# Side-chain substitutions in a minibinder against a VRR-NUC domain containing protein

Target sequence: MATPESIVKKEVTKTLTGYGVYHFFPAANGYGRAGIPDIICCINGHMLAIECKAGKGRTTALQERELQRIRDAGGSALVIYDRPEDFTLLGRTIHTLRQL

Starting binder sequence: HLSKEEEEEEEERESRAIISGLQENAALYIEYLEEKGYDEAVEKVKEIADEIKNYDAFKKSAKSLEDLKDKYDDIMEEMERIAEEADEEEAQ

Modelled complex:
């Protein structure tokens, strides 16, 4: 049975594939290191990390720390819910990174 | 179709992954809380880390693999609650 967050992750993955964005899923087992983003992308040499959430799900303290560490290192990071505006932002972020 | 021995080995491997993962994540929460200077919260998570430190004792506390997974989730939620409360107190 698919969880709500796994559905968002699948939709984000379809979007990334549609744009031709290189991506991978860094955490494979269910008990691995907490806070690792769901999806890591590389776009025109720039890192984009994506955390997928559904409904009332919130980023945890460790997830937010990781996203901020990525931003501090010069990367980009997004939290994507099942909202249309998040997917619009994803598309714009991809286009921005492709132009840098 | 797994043999009985293969099922037991797989369950043991998964139990070790659950407990090892929980121990590692407790250390990550302690690191986070120390970086923030949340001394009281650090001590609360250290108490949790001590409770899960002994693999055999912690594994025996669970009735089944499924119960061990529930304990994993409960403990992860508790550590996150400790961090959230500490963040909220600092923001006031």
């Amino acid at each position: 049975m698919a969880t709500p967050e796994s559905i968002v992750k699948k939709e984000v993955t379809k979007t990334l594939t549609g744009y031709g964005v290189y991506h991978f899923f860094p955490a494979a087992n269910g008990y691995g290191r907490a806070g690792i983003p769901d999806i890591i992308c590389c776009i025109n040499g720039h890192m984009l990390a994506i955390e997928c959430k559904a409904g009332k799900g919130r980023t945890t303290a460790l997830q937010e720390r990781e996203l901020q560490r990525i931003r501090d290192a010069g990367g980009s990071a997004l939290v994507i819910y099942d909202r249309p505006e998040d997917f619009t932002l994803l598309g714009r972020t991809i286009h921005t990174l492709r132009q840098l | 179709h797994l043999s009985k021995e293969e099922e037991e080995e797989e369950e043991e491997r998964e139990s070790r992954a659950i407990i090892s993962g929980l121990q590692e994540n407790a250390a990550l929460y302690i690191e986070y809380l120390e970086e923030k200077g949340y001394d009281e919260a650090v001590e609360k998570v250290k108490e949790i880390a001590d409770e899960i430190k002994n693999y055999d004792a912690f594994k025996k506390s669970a009735k089944s693999l499924e119960d061990l997974k529930d304990k994993y989730d409960d403990i992860m939620e508790e550590m996150e609650r400790i961090a959230e409360e500490a963040d909220e107190e600092e923001a006031q």

The site on the VRR-NUC domain containing protein comprised a loop from Tyr31 to Ala34, a loop from Arg58 to Thr60, and the helical residues Ala61, Leu62, Arg65 and Arg69. The 92-residue binder met it with helices 1 and 4. All structures and binding effects described here were computed rather than measured. Each variant was made from the baseline, the best binder up to that point, and compared with it.

(1) N25Y/K69A was predicted to make the binder far inferior to the starting baseline. Binder Asn25 had hydrogen-bonded to the backbone of target Ala34, whereas tyrosine only rested against that residue. Binder Leu28 also lost target Arg33, and Ala69 gave up a marginal contact with target Tyr31. The missing hydrogen bond plausibly mattered, although neither substitution was tested alone.

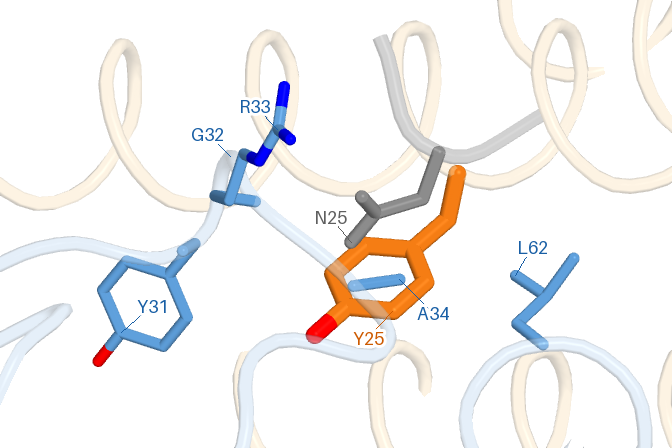
N25Y beside target Tyr31 to Ala34 and Leu62, with the old side chain gray, the new one orange and target residues blue. Each close-up shows one of several predicted models, with close polar atoms joined by dashes; some don't hold up in repeat predictions, and the text doesn't count them.

(2) For Y29W/E80S, the computed consequence was a large loss in complex formation. Binder Trp29 spread from target Leu62 onto Thr60 and Ala61, and binder Glu84 gained a salt bridge to target Arg58. However, binder Ser80 only grazed target Thr60 and lacked the glutamate's hydrogen bond to the Ala61 backbone, a loss that may have outweighed those gains.

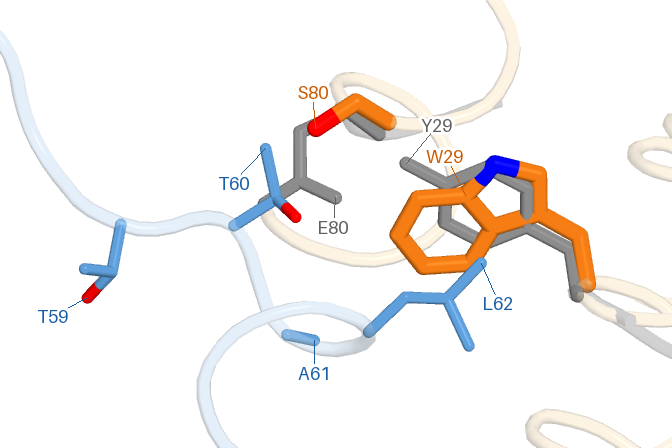
Y29W/E80S beside target Thr59 to Leu62.

(3) With L28N/E80Q, the modelled association deteriorated sharply. Binder Asn28 kept target Leu62 but lost Arg33, binder Gln80 lacked the bond to the target Ala61 backbone, and binder Tyr32 parted from target Leu62. Losing either the hydrocarbon side chain or the carboxylate could have been responsible.

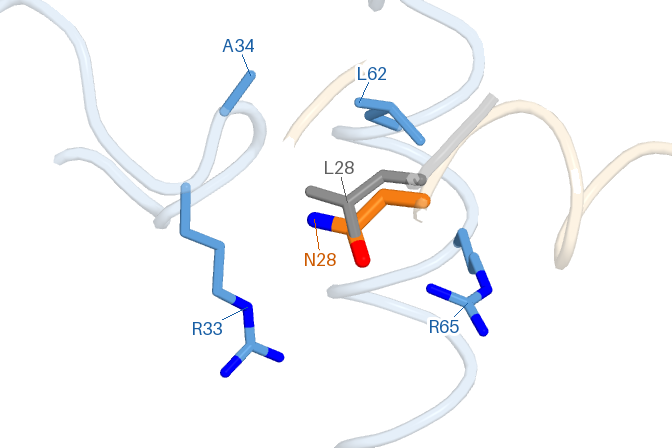
L28N beside target Arg33, Ala34, Leu62 and Arg65.

(4) Y32L/E84Q gave a predicted gain in affinity and became the baseline. Binder Leu32 covered target Ala61, Leu62 and Arg65 as tyrosine had, while binder Gln84 made only glancing contacts. Elsewhere, binder Asn25 and Tyr72 gained hydrogen bonds to the target Tyr31 backbone, suggesting that the smaller leucine let the binder settle differently.

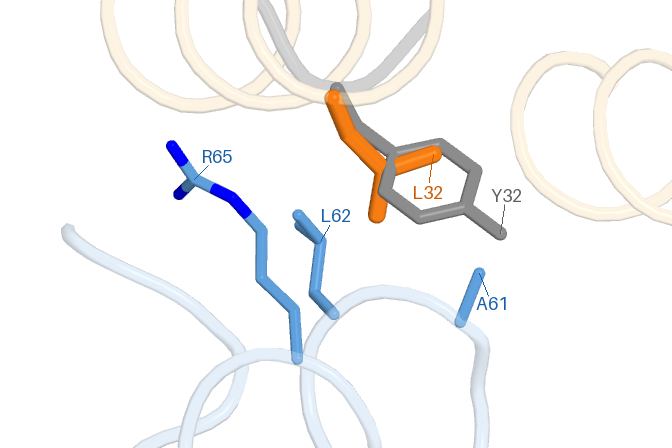
Y32L beside target Ala61, Leu62 and Arg65.

(5) After L22F/E24F/L28N/E80L, modelled binding fell far below the baseline, and the binder could not be placed reliably. In the baseline, binder Glu24 had bonded to the target Arg33 backbone, and binder Leu22 had brushed target Tyr31. Binder Leu28 and Glu80 were again replaced together, but no single cause could be assigned.

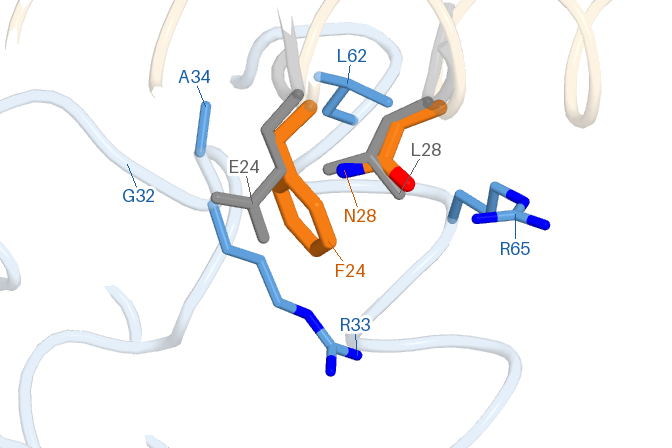
L28N/E24F overlaid on the baseline pose, near target Gly32 to Ala34, Leu62 and Arg65.

(6) With I18R/L28F, predicted binding weakened greatly, and no dependable complex emerged. Binder Ile18 had lain against target Tyr31, and binder Leu28 against target Arg33 and Leu62. A charge at the former position or a bulky ring at the latter may have disrupted this packing.

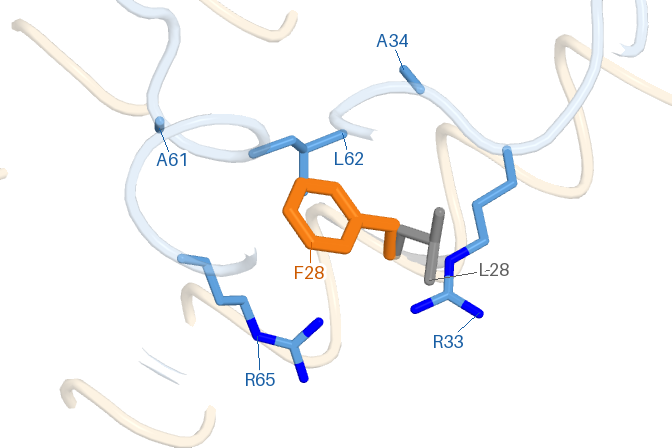
L28F overlaid on the baseline pose, near target Arg33, Leu62 and Arg65.

(7) E24R/Q84E was predicted to leave the binder inferior to the baseline. Binder Arg24 moved its hydrogen bond from the backbone of target Arg33 to that of Tyr31, and binder Glu84 paired with target Arg58. Meanwhile, binder Glu14 and Asn25 lost their bonds to target Tyr31, so disturbance of that loop perhaps cost more than the salt bridge returned.

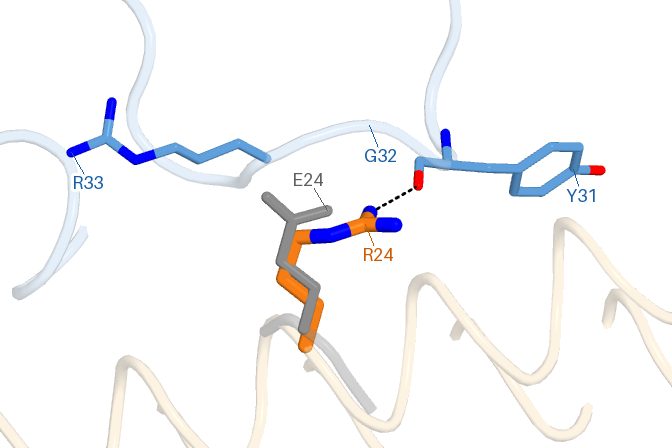
E24R beside target Tyr31, Gly32 and Arg33.

(8) For A17K/G21A/K71M/E80D, the computed result was a gain in complex formation, and all four substitutions entered the baseline. The new methyl group of binder Ala21 met target Tyr31, as did binder Lys69. The shorter binder Asp80 retained its hold on target Thr60 and the Ala61 backbone, possibly drawing helix 4 closer: binder Gln84 now bonded to the target Thr59 backbone, and binder Glu88 paired with target Arg58. Binder Lys17 and Met71 made little or no contact, while Glu14 let go of target Tyr31 and binder Glu24 ceased packing against target Arg33. Individual contributions were not separable.

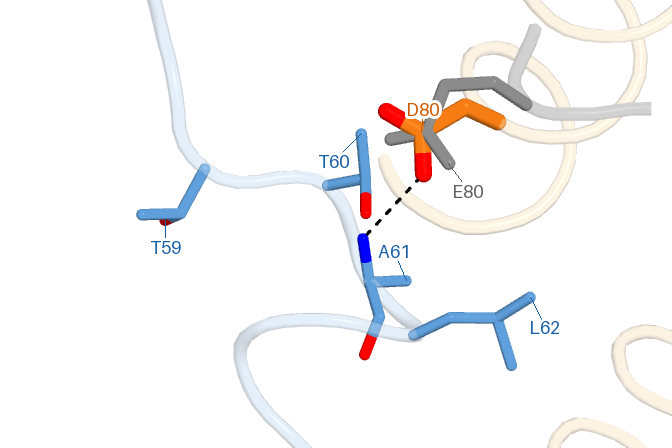
E80D beside target Thr59 to Leu62.

(9) With I18V/N25V, the modelled association deteriorated severely. Binder Val18 still reached target Tyr31, but binder Val25 had no amide to bond with the backbone of target Gly32 and Ala34. Binder Leu28 also lost target Arg33, as in variant 1, suggesting that the asparagine helped position this loop.

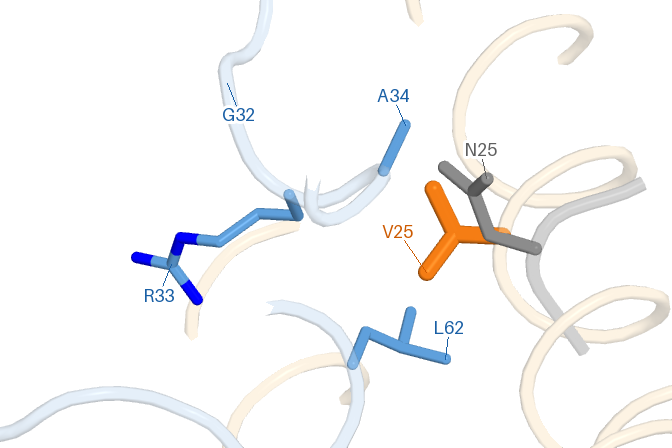
N25V beside target Gly32 to Ala34 and Leu62.

(10) L32Y/K69R brought a predicted loss in affinity. Binder Tyr32 met the same residues as leucine, but binder Arg69 only skimmed target Tyr31. Binder Asn25 lost its bond to target Gly32, and binder Leu28 separated from target Leu62. This agreed with variant 4 in favoring leucine at binder position 32, though neither comparison isolated it.

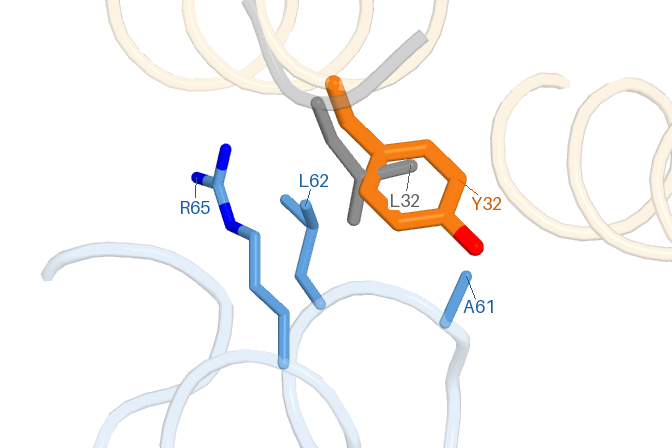
L32Y beside target Ala61, Leu62 and Arg65.

(11) After K17R/A21V/E24D/Y29E, computed binding dropped steeply, leaving the binder's placement uncertain. Binder positions 17 and 24 had been peripheral, so likelier causes were crowding of target Tyr31 by binder Val21, or a charge where binder Tyr29 had covered the hydrophobic target Leu62.

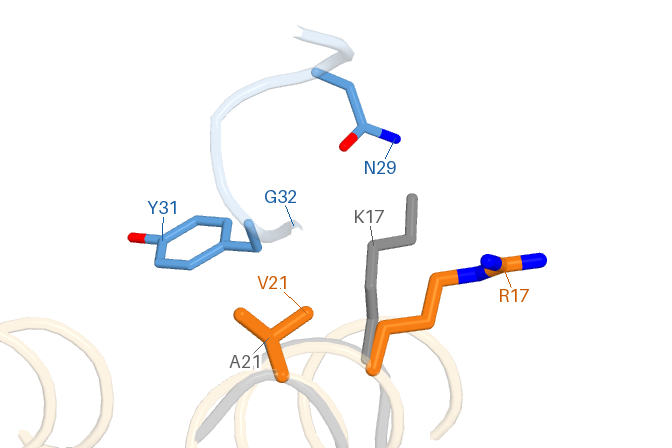
A21V/K17R overlaid on the baseline pose, near target Asn29, Tyr31 and Gly32.

(12) With E31T/L32Q, binding was expected to weaken greatly, and no trustworthy arrangement was found. Threonine could not reproduce the salt bridge from binder Glu31 to target Arg65, and glutamine put a polar group where leucine had covered target Ala61 and Leu62. Either or both may have contributed.

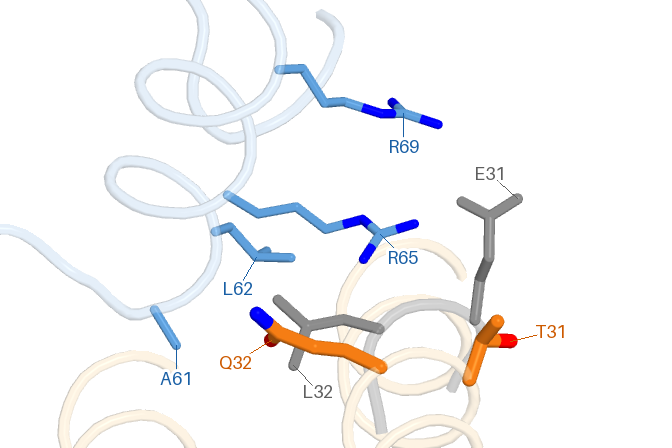
E31T/L32Q with target Ala61, Leu62, Arg65 and Arg69.

(13) E5G/E10K left predicted binding about on par with the baseline and was not retained. Neither of these helix 1 positions engaged the target consistently, before or after substitution, which probably explained the tolerance.

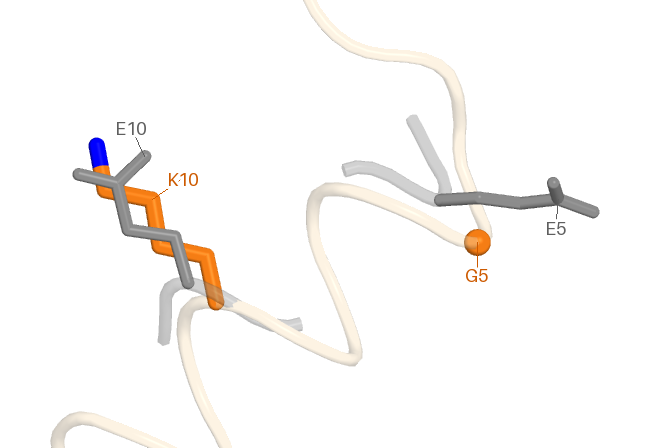
E5G/E10K, with no target residue near enough to be drawn.

(14) L28M/Q84K lowered the predicted affinity. Binder Met28 preserved the leucine's contacts. Binder Lys84 kept the bond to target Thr59, lay against Thr60 and Ala61 and paired with target Glu64, but it brought positive charge close to target Arg58, whose salt bridge with binder Glu88 disappeared. Repulsion was therefore a plausible cause.

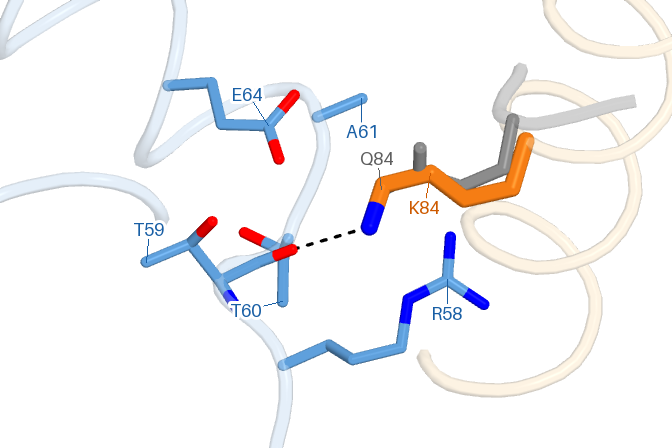
Q84K beside target Arg58 to Ala61 and Glu64.

(15) After K17F/L32E/K69M/D80S, modelled binding moved far downward, with no well-defined complex to inspect. The baseline contacts suggested two liabilities: charged binder Glu32 facing target Ala61 and Leu62, and removal of the carboxylate that had bonded to the target Ala61 backbone.

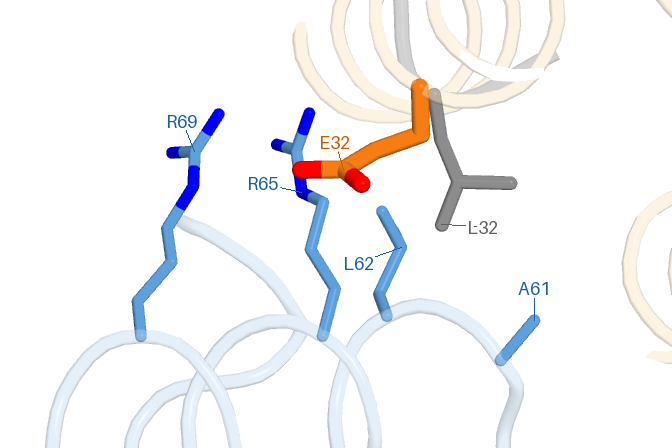
L32E overlaid on the baseline pose, near target Ala61, Leu62, Arg65 and Arg69.

(16) With K17L/Y72N/D80W/Q84N, predicted binding became much weaker, and the bound geometry was unresolved. Much of the helix 4 contact face changed at once: binder Tyr72 had rested on target Tyr31, while binder Asp80 and Gln84 had held target Arg58 to Ala61. The loss could not be traced to any one substitution.

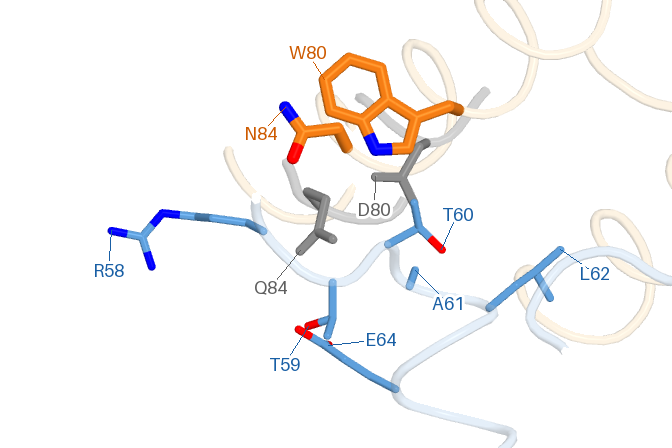
D80W/Q84N with target Arg58 to Leu62 and Glu64.

The best design overall was variant 8, which carried A17K/G21A/Y32L/K71M/E80D/E84Q relative to the start. It was predicted to bind better than the starting design, and its interface was modelled with confidence.

Final binder sequence: HLSKEEEEEEEERESRKIISALQENAALYIELLEEKGYDEAVEKVKEIADEIKNYDAFKKSAKSLEDLKDMYDDIMEEMDRIAQEADEEEAQ

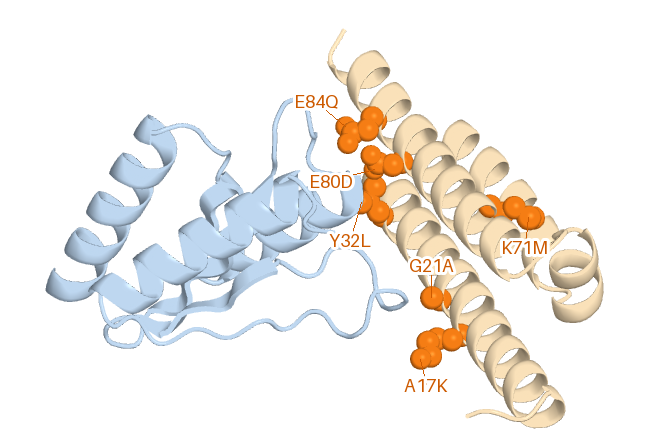
The final complex, with the target pale blue, the binder pale orange and side chains differing from the start as orange spheres.

Because substitutions always came in groups, the preferences of single positions remained inferences. The predictions favored a binder that surrounded target Tyr31 with Ile18, a small Ala21, Lys69 and Tyr72, and that covered target Leu62 with hydrophobic Leu28, Tyr29 and Leu32. They also favored polar groups matched to the target backbone: an amide at binder position 25 for target Gly32 and Ala34, a carboxylate at 80 for target Ala61, and a neutral glutamine at 84 for target Thr59. Acidic binder residues completed the interface, with Glu31 and Glu35 facing target Arg65 and Arg69, and binder Glu88 facing target Arg58. The predictions disfavored binders that gave up Asn25 or the carboxylate at 80, placed polar or charged side chains at 18, 28, 29 or 32 in place of the final residues, put aromatic bulk at 28 or 32, or brought positive charge near target Arg58.